Target, the UPF0235 protein A2Z25_00220 from Planctomycetota: MTNLSIREDDDGVVFRAKIVPGSSGSTRICGLLDGMLKVKVSAPPERGKANQCLVKFLANELGVKKNAVSILSGKTSPVKQVQVLGMSARTLLRKLDLTEQDADE

Starting binder, a nanobody: QVQLVESGGGSAQPGGSLRLSCAVSGSILDFYSYGWFRQAPGKQRELVARIYTANGLINYADSVKGRFTISRDNGWNTVYLQSNSLKPEDSAVYYCNVRKASPGSLGIIDYWGQGTQVTVSS

Structure prediction before any mutation:
């Protein structure tokens, strides 16, 4: 099973997102690919709208302010480097439901 | 090629102030943060303050909160550190830093200035 590749530093976490084309439905996580988070983005075709939608979606999923989420590279590419400030890798994985399930409470 | 030049260092008395400046030249596009770090003899380099270009958020080390202020000009050609209420513990070489994402990976690229010495009397 492929895990999300994450770099944790003193500012938070960085990972890559792969934008998957979608013609219908809502923005959602579609799983993992090659250490990247696959995200179907439901946004108008205008430049920058997919990026705005991705940032808003991830902020909501992670329970952080929108300004804590930034695209660091790949703004015109389907593969984007995303930073989340003030978050640990463990918290990121838990909030994205990517940790293995444990019986531990 | 990116060049960073710090200025404004020097000696101060406890409780004094210094204003550090960093001139950033060369390719300044695509930097996602500007910052100040410092290193005292025998210690690791530590973050002092960082400002993110996309959203303007600022992060300060706990040891300088309320005393130091990071700022920049409108064009991101100069970043400043206003250092008030200086303590002997603030004595260090202060380094300007800019950071960009490494293309095609999770890596980052840091650029550093030469450093400017700040010495606060005991």
């Amino acid at each position: 099973m492929t895990n999300l590749s994450i770099r944790e530093d003193d500012d938070g976490v960085v990972f890559r997102a792969k934008i998957v084309p979608g013609s219908s439905g809502s923005t959602r996580i579609c799983g993992l690919l090659d250490g990247m988070l696959k995200v179907k983005v439901s946004a108008p075709p205008e430049r920058g709208k997919a990026n705005q939608c991705l940032v808003k979606f991830l902020a909501n999923e992670l329970g952080v302010k929108k300004n804590a989420v930034s695209i660091l590279s790949g703004k015109t590419s389907p593969v984007k480097q995303v930073q989340v400030l003030g978050m640990s890798a463990r918290t990121l994985l838990r909030k994205l439901d990517l940790t293995e399930q444990d019986a531990d409470e | 090629q990116v060049q960073l030049v710090e200025s404004g260092g020097g000696s101060a008395q406890p409780g004094g102030s210094l204003r550090l400046s960093c001139a950033v030249s060369g390719s300044i596009l695509d930097f996602y943060s500007y910052g100040w770090f410092r290193q005292a003899p025998g210690k690791q380099r530590e973050l002092v303050a960082r400002i993110y270009t996309a959203n303007g958020l600022i992060n300060y080390a706990d040891s300088v909160k309320g005393r130091f202020t990071i700022s920049r000009d409108n064009g991101w050609n100069t970043v400043y550190l206003q250092s008030n209420s200086l303590k002997p513990e603030d004595s260090a070489v202060y380094y300007c830093n800019v950071r960009k994402a490494s293309p095609g990976s999770l890596g980052i690229i840091d650029y550093w200035g030469q450093g400017t010495q700040v010495t606060v009397s005991s």

The site is a patch of the target's β-strands that includes Val14, Phe15, Leu72, Gln81 and Leu85. Beside it lie loop residues Ser5 to Arg7, the acidic run of Asp9, Asp10 and Asp11, and Asn67 in a helix. Numbering is sequential along each chain and follows no antibody scheme. All structures and binding outcomes here come from computation, not from experiment. Each variant is made from, and compared with, the best design so far, called the template.

We begin in the binder's CDR3, with arginine in place of Ser105 and isoleucine in place of Leu106. The backbone of Ser105 hydrogen-bonds to the target's Gln81, while Leu106 rests against target residues Ser5, Ile6, Val14 and Phe15 and makes a backbone hydrogen bond to Arg7. The result is a large predicted loss. No reliable binding arrangement emerges, and either substitution could be responsible.

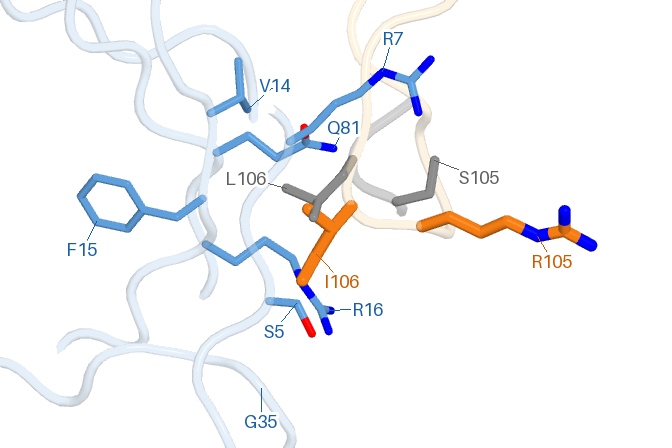
Binder substitutions Ser105 to arginine and Leu106 to isoleucine near the target's Arg7, Phe15 and Gln81, with old side chains gray, new ones orange and target residues blue. These views use one predicted model apiece and draw its polar contacts as dashes; the description keeps to bonds found in a majority of the models.

The next variant has arginine in place of both Tyr32 and Tyr52, phenylalanine in place of Leu57 and valine in place of Ser102. On the target, Tyr32 (CDR1) touches Leu72; Tyr52 (CDR2) hydrogen-bonds to Asp11 and touches Leu85; Leu57 (CDR2) meets Asn67; and Ser102 (CDR3) grazes Gln81. Binding is predicted to weaken sharply. The complex is too uncertain to interpret, though charges beside the two target leucines may be costly.

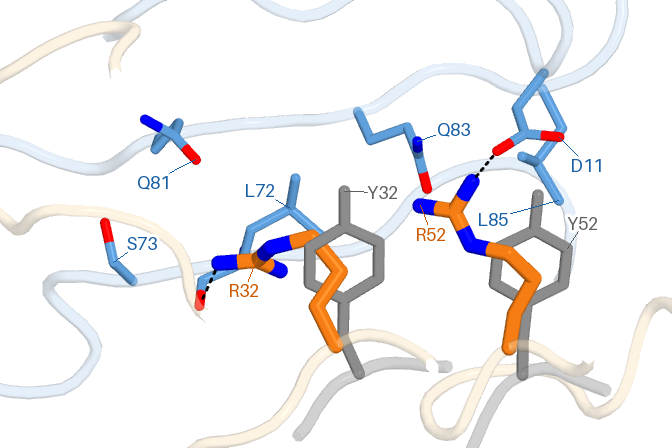
Arginine in place of binder Tyr32 and Tyr52, with the target's Asp11, Leu72 and Leu85.

Threonine in place of Ser105 alters the residue whose backbone bonds to the target's Gln81. Predicted binding is essentially unchanged, and the template stays. The bond persists, as suits a contact that does not use the side chain.

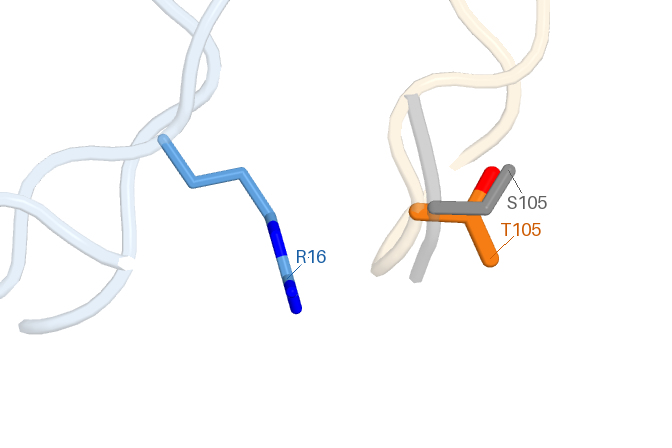
Threonine in place of binder Ser105, with the target's Arg16.

Now alanine replaces Ser33, which has no stable contact, while in CDR2 histidine replaces Tyr52, isoleucine replaces Ala54 and valine replaces Leu57. Of the old CDR2 residues, Tyr52 meets the target's Asp11 and Leu85, Ala54 only brushes Ser70, and Leu57 touches Asn67. This is a predicted gain, and the variant becomes the template. His52 keeps the hydrogen bond to Asp11, Ile54 lies against the target's Ser70 and Leu72, Val57 reaches Leu85 as well as Asn67, and Ala33 remains uninvolved. Better coverage of the two leucines is a plausible reason, but no single substitution can be credited.

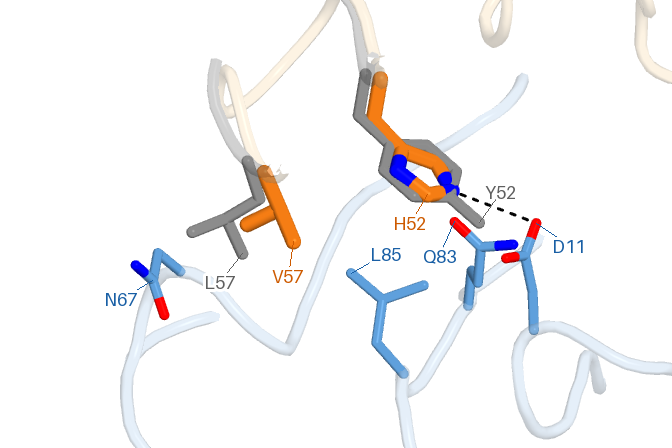
Histidine in place of binder Tyr52 and valine in place of Leu57, with the target's Asp11, Asn67 and Leu85.

Methionine then goes in place of His52, the hydrogen-bond partner of the target's Asp11, and tryptophan in place of Val57, which touches Asn67 and Leu85. The pair is predicted to weaken binding. Met52 touches Asp11 and Leu85 without the hydrogen bond, and Trp57 lies on the target's Ala68 and Leu85. The binder's Asn59 and Arg99 gain polar contacts with the acidic loop, but these apparently cannot offset the missing bond, the added bulk, or both.

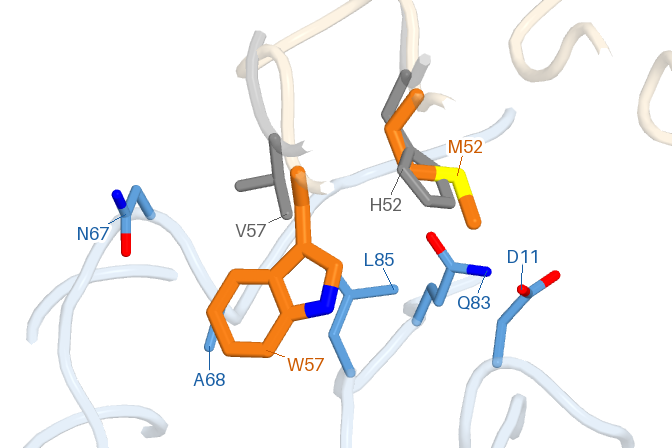
Methionine in place of binder His52 and tryptophan in place of Val57, with the target's Asp11, Ala68 and Leu85.

Another variant puts phenylalanine in place of Tyr32 and Val57, proline in place of Ile54 and lysine in place of Leu106. The first three old residues cover the target's Leu72, Leu85 and their neighbours, and Leu106 sits against Val14 and Phe15. A large predicted loss follows, with no dependable placement of the binder. Burying lysine's charge is one possible cause, and proline's constraint on the CDR2 backbone is another.

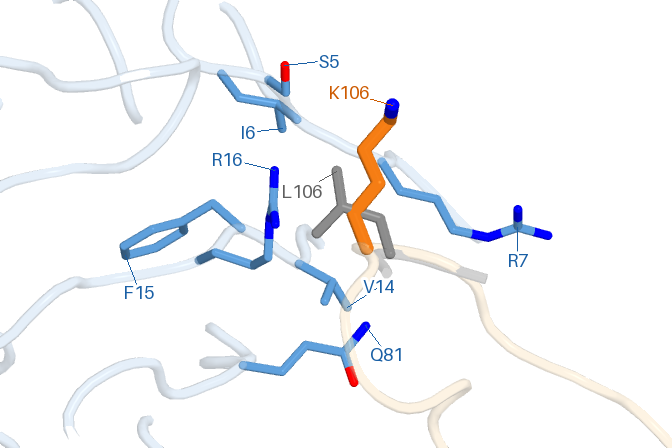
Lysine in place of binder Leu106, with the target's Arg7, Val14, Phe15 and Arg16.

Next come arginine in place of Tyr32, isoleucine in place of Arg50, threonine in place of Asn55 and valine in place of Ile108. On the target, Tyr32 touches Leu72, Arg50 forms salt bridges with Asp10 and Asp11, Asn55 hydrogen-bonds to Ser70 and the backbone of Asn67, and Ile108 leans on Arg7. Predicted binding falls steeply. There is no trustworthy complex to inspect, but isoleucine cannot replace Arg50's salt bridges, which may be part of the cost.

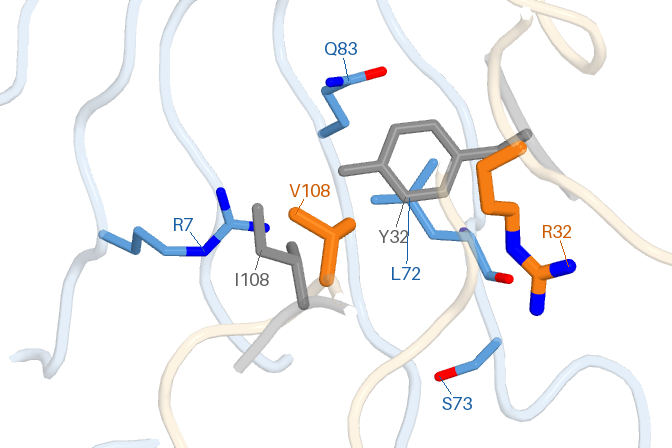
Arginine in place of binder Tyr32 and valine in place of Ile108, overlaid on the template's pose, with the target's Arg7 and Leu72.

Glutamine replaces both Arg50 and Arg99, which pair with the target's acidic loop. In the same variant, serine replaces Asn55, the partner of the target's Asn67 and Ser70, and phenylalanine replaces Leu106 beside Val14 and Phe15. This is predicted to weaken binding greatly, and the binder's position is unresolved. Losing positive charge opposite the aspartates is a likely contributor, though the other substitutions may matter too.

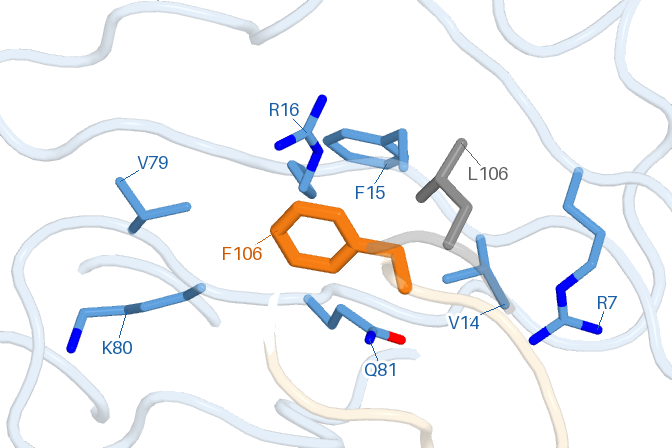
Phenylalanine in place of binder Leu106, overlaid on the template's pose, with the target's Val14, Phe15 and Arg16.

Isoleucine in place of Leu106 now appears alone, at the position touching target residues Ser5 to Arg7 and Val14 to Arg16. Predicted binding holds about level, so the template keeps leucine. Ile106 covers the same residues without the backbone bond to Arg7, and the binder's Arg99 gains a salt bridge to Asp9. A similar aliphatic side chain seems to suffice. That casts suspicion on Arg105 in the first variant, although the template has since changed.

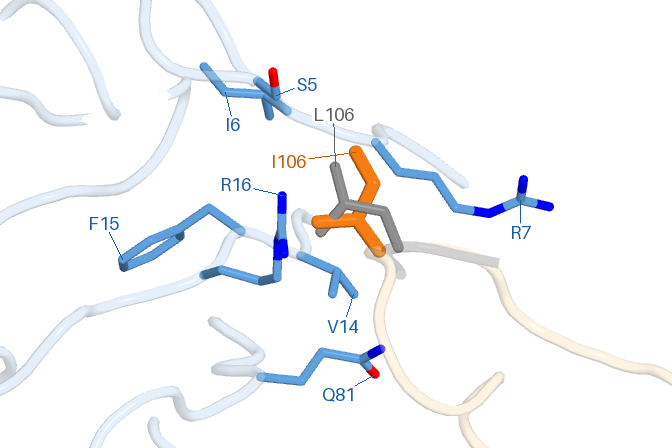
Isoleucine in place of binder Leu106, with the target's Ile6, Arg7, Val14 and Phe15.

Glutamine in place of Val57 is combined with arginine in place of Ala101, asparagine in place of Ser102 and glutamate in place of Ser105. Val57 touches the target's Asn67 and Leu85, Ala101 touches Leu72, and both serines bond to Gln81 through their backbones. The predicted loss is severe, leaving no credible arrangement. Larger polar side chains may fit poorly here, but their effects cannot be separated.

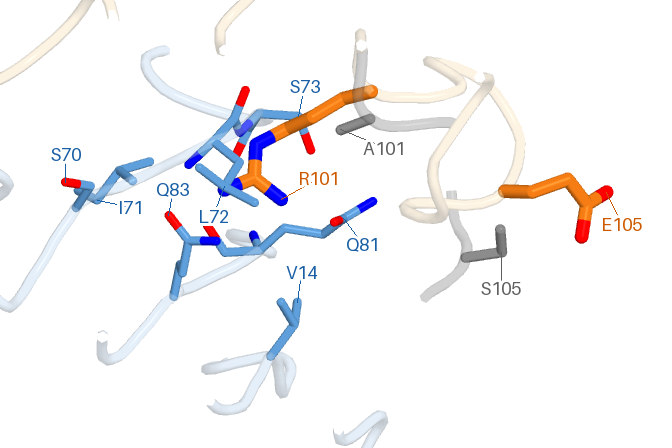
Arginine in place of binder Ala101 and glutamate in place of Ser105, overlaid on the template's pose, with the target's Leu72 and Gln81.

Tyrosine in place of Ala101 puts a ring where a methyl group meets the target's Leu72. On its own it brings a large predicted loss. Tyr101 still touches Leu72 and also reaches the target's Ser73, so more contact need not help. There is probably room for only a small residue, which would also fit the result with arginine.

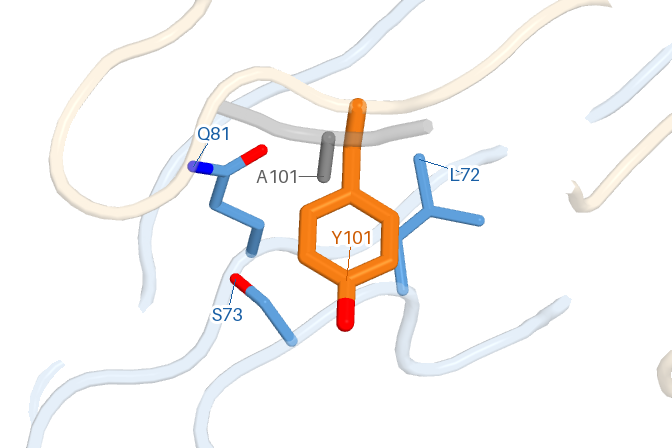
Tyrosine in place of binder Ala101, with the target's Leu72, Ser73 and Gln81.

Isoleucine then replaces Ser102, whose backbone hydrogen-bonds to the target's Gln81. It is predicted to strengthen binding, and this variant takes over as the template. Ile102 only skims Gln81, and the binder's Leu106 loses touch with the target's Arg16, so the contacts do not explain the result. An effect on the shape of CDR3 is conceivable.

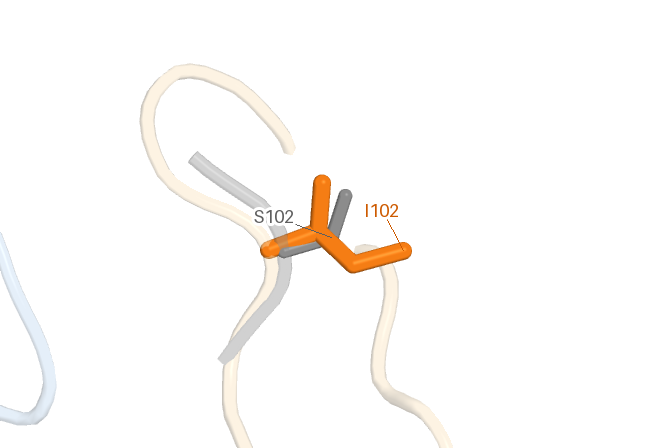
Isoleucine in place of binder Ser102, with no target residue near enough to draw.

Lysine in place of Leu106 returns by itself, at the position against the target's Ile6, Val14 and Phe15. Binding is predicted to be far weaker, with no convincing complex. Since isoleucine is tolerated, the likely problem is a positive charge on a largely nonpolar patch flanked by the target's Arg7 and Arg16.

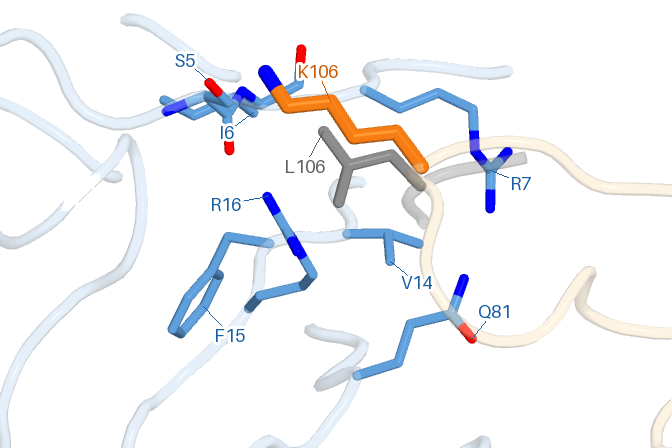
Lysine in place of binder Leu106, overlaid on the template's pose, with the target's Arg7, Val14, Phe15 and Arg16.

Serine in place of Arg99 comes with aspartate in place of Gly107. Arg99 forms salt bridges with the target's Asp9, Asp10 and Asp11, whereas Gly107 hardly reaches Gln81. Together they give a predicted loss. Ser99 makes no lasting contact, and Asp107 merely brushes the target's Arg7 and Gln81. The binder also loses the Arg50 bridge to Asp10, the His52 bond to Asp11 and the Ile108 contact with Arg7. Both substitutions make the binder more negative, which probably loosens its hold on the acidic loop.

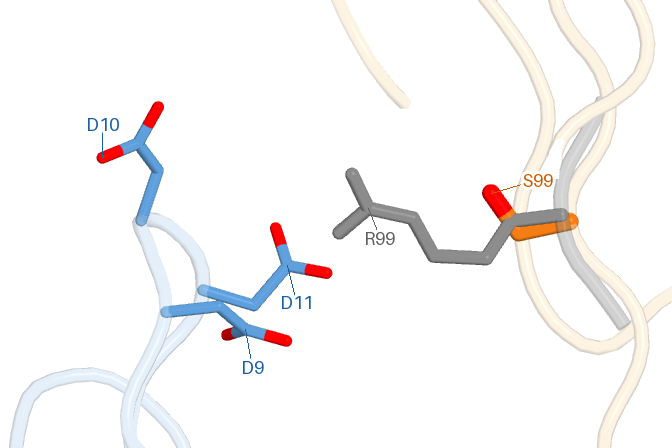
Serine in place of binder Arg99, with the target's Asp9, Asp10 and Asp11.

Phenylalanine replaces Tyr32, which lies on the target's Leu72, and threonine replaces Ser105, whose backbone bonds to Gln81. The outcome is a predicted gain, and both substitutions enter the template. Both contacts survive and the binder's Pro103 now touches the target's Ser73, although Arg99 loses its bridge to Asp10 and approaches the like-charged Arg7. Threonine alone made little difference earlier, so a more nonpolar ring beside Leu72 may be the reason, but phenylalanine is not tested by itself.

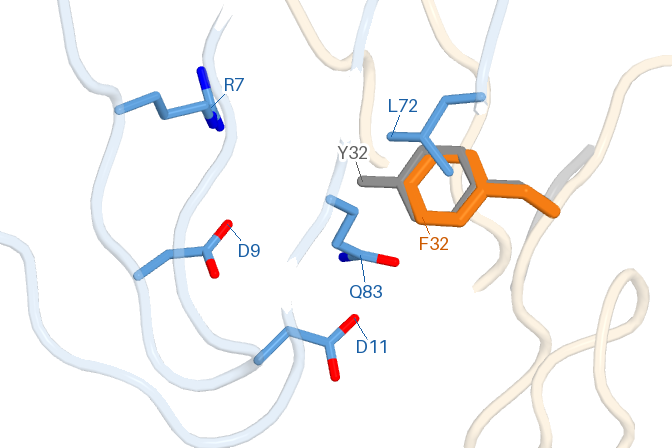
Phenylalanine in place of binder Tyr32, with the target's Arg7, Asp11 and Leu72.

Leucine in place of Pro103 changes the residue resting on the target's Ser73. This is predicted to weaken binding, and proline stays. Leu103 touches Ser73 too, so the contacts offer no explanation; perhaps proline's rigidity helps hold CDR3 in shape.

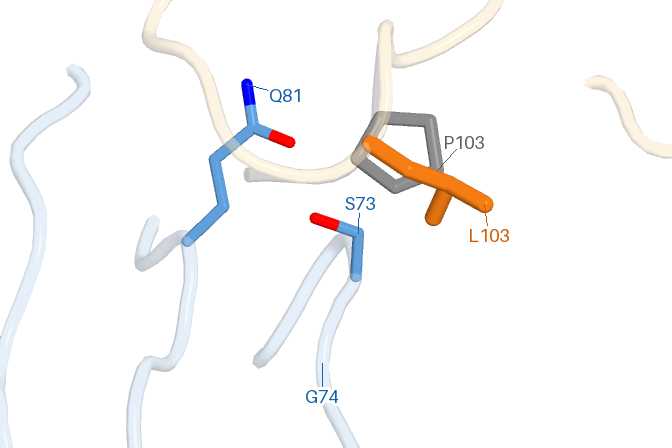
Leucine in place of binder Pro103, with the target's Ser73, Gly74 and Gln81.

The best design overall carries Phe32, Ala33, His52, Ile54, Val57, Ile102 and Thr105. It is predicted to bind far better than the starting nanobody, with a confidently modelled interface.

Its sequence is: QVQLVESGGGSAQPGGSLRLSCAVSGSILDFFAYGWFRQAPGKQRELVARIHTINGVINYADSVKGRFTISRDNGWNTVYLQSNSLKPEDSAVYYCNVRKAIPGTLGIIDYWGQGTQVTVSS

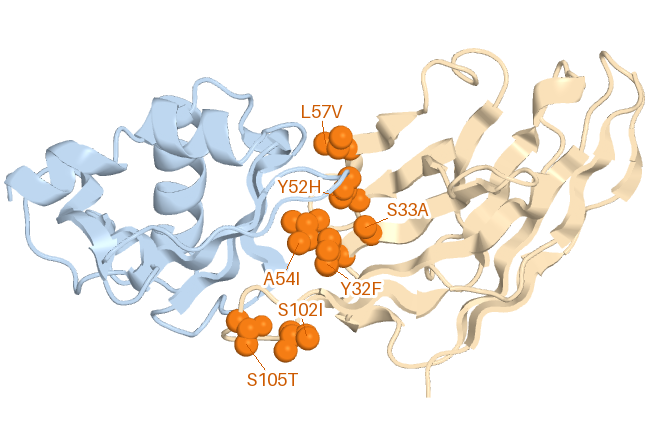
The whole final complex, with the target pale blue, the binder pale orange and the side chains that differ from the start as orange spheres.

Against this target, the predictions favor a binder that pairs with the acidic loop and covers the neighbouring nonpolar surface without crowding it. Opposite the target's Asp9 to Asp11, that means arginines at binder positions 50 and 99 and a hydrogen-bonding residue such as His52. Around the target's Leu72 and Leu85, the favored set is Phe32, Ile54, Val57 and a small Ala101, with Asn55 bonding to the target's Asn67 backbone. Several of these preferences rest on combined substitutions.

In CDR3, the predictions favor leucine or isoleucine at 106 against the target's Val14 and Phe15, isoleucine at 102, proline at 103, and serine or threonine at 105, whose backbone bonds to Gln81. They argue most directly against lysine at 106, tyrosine at 101 and leucine at 103. More tentatively, they discourage removing the arginines that face the aspartates, adding charge at 32 or 105, and adding bulk at 57.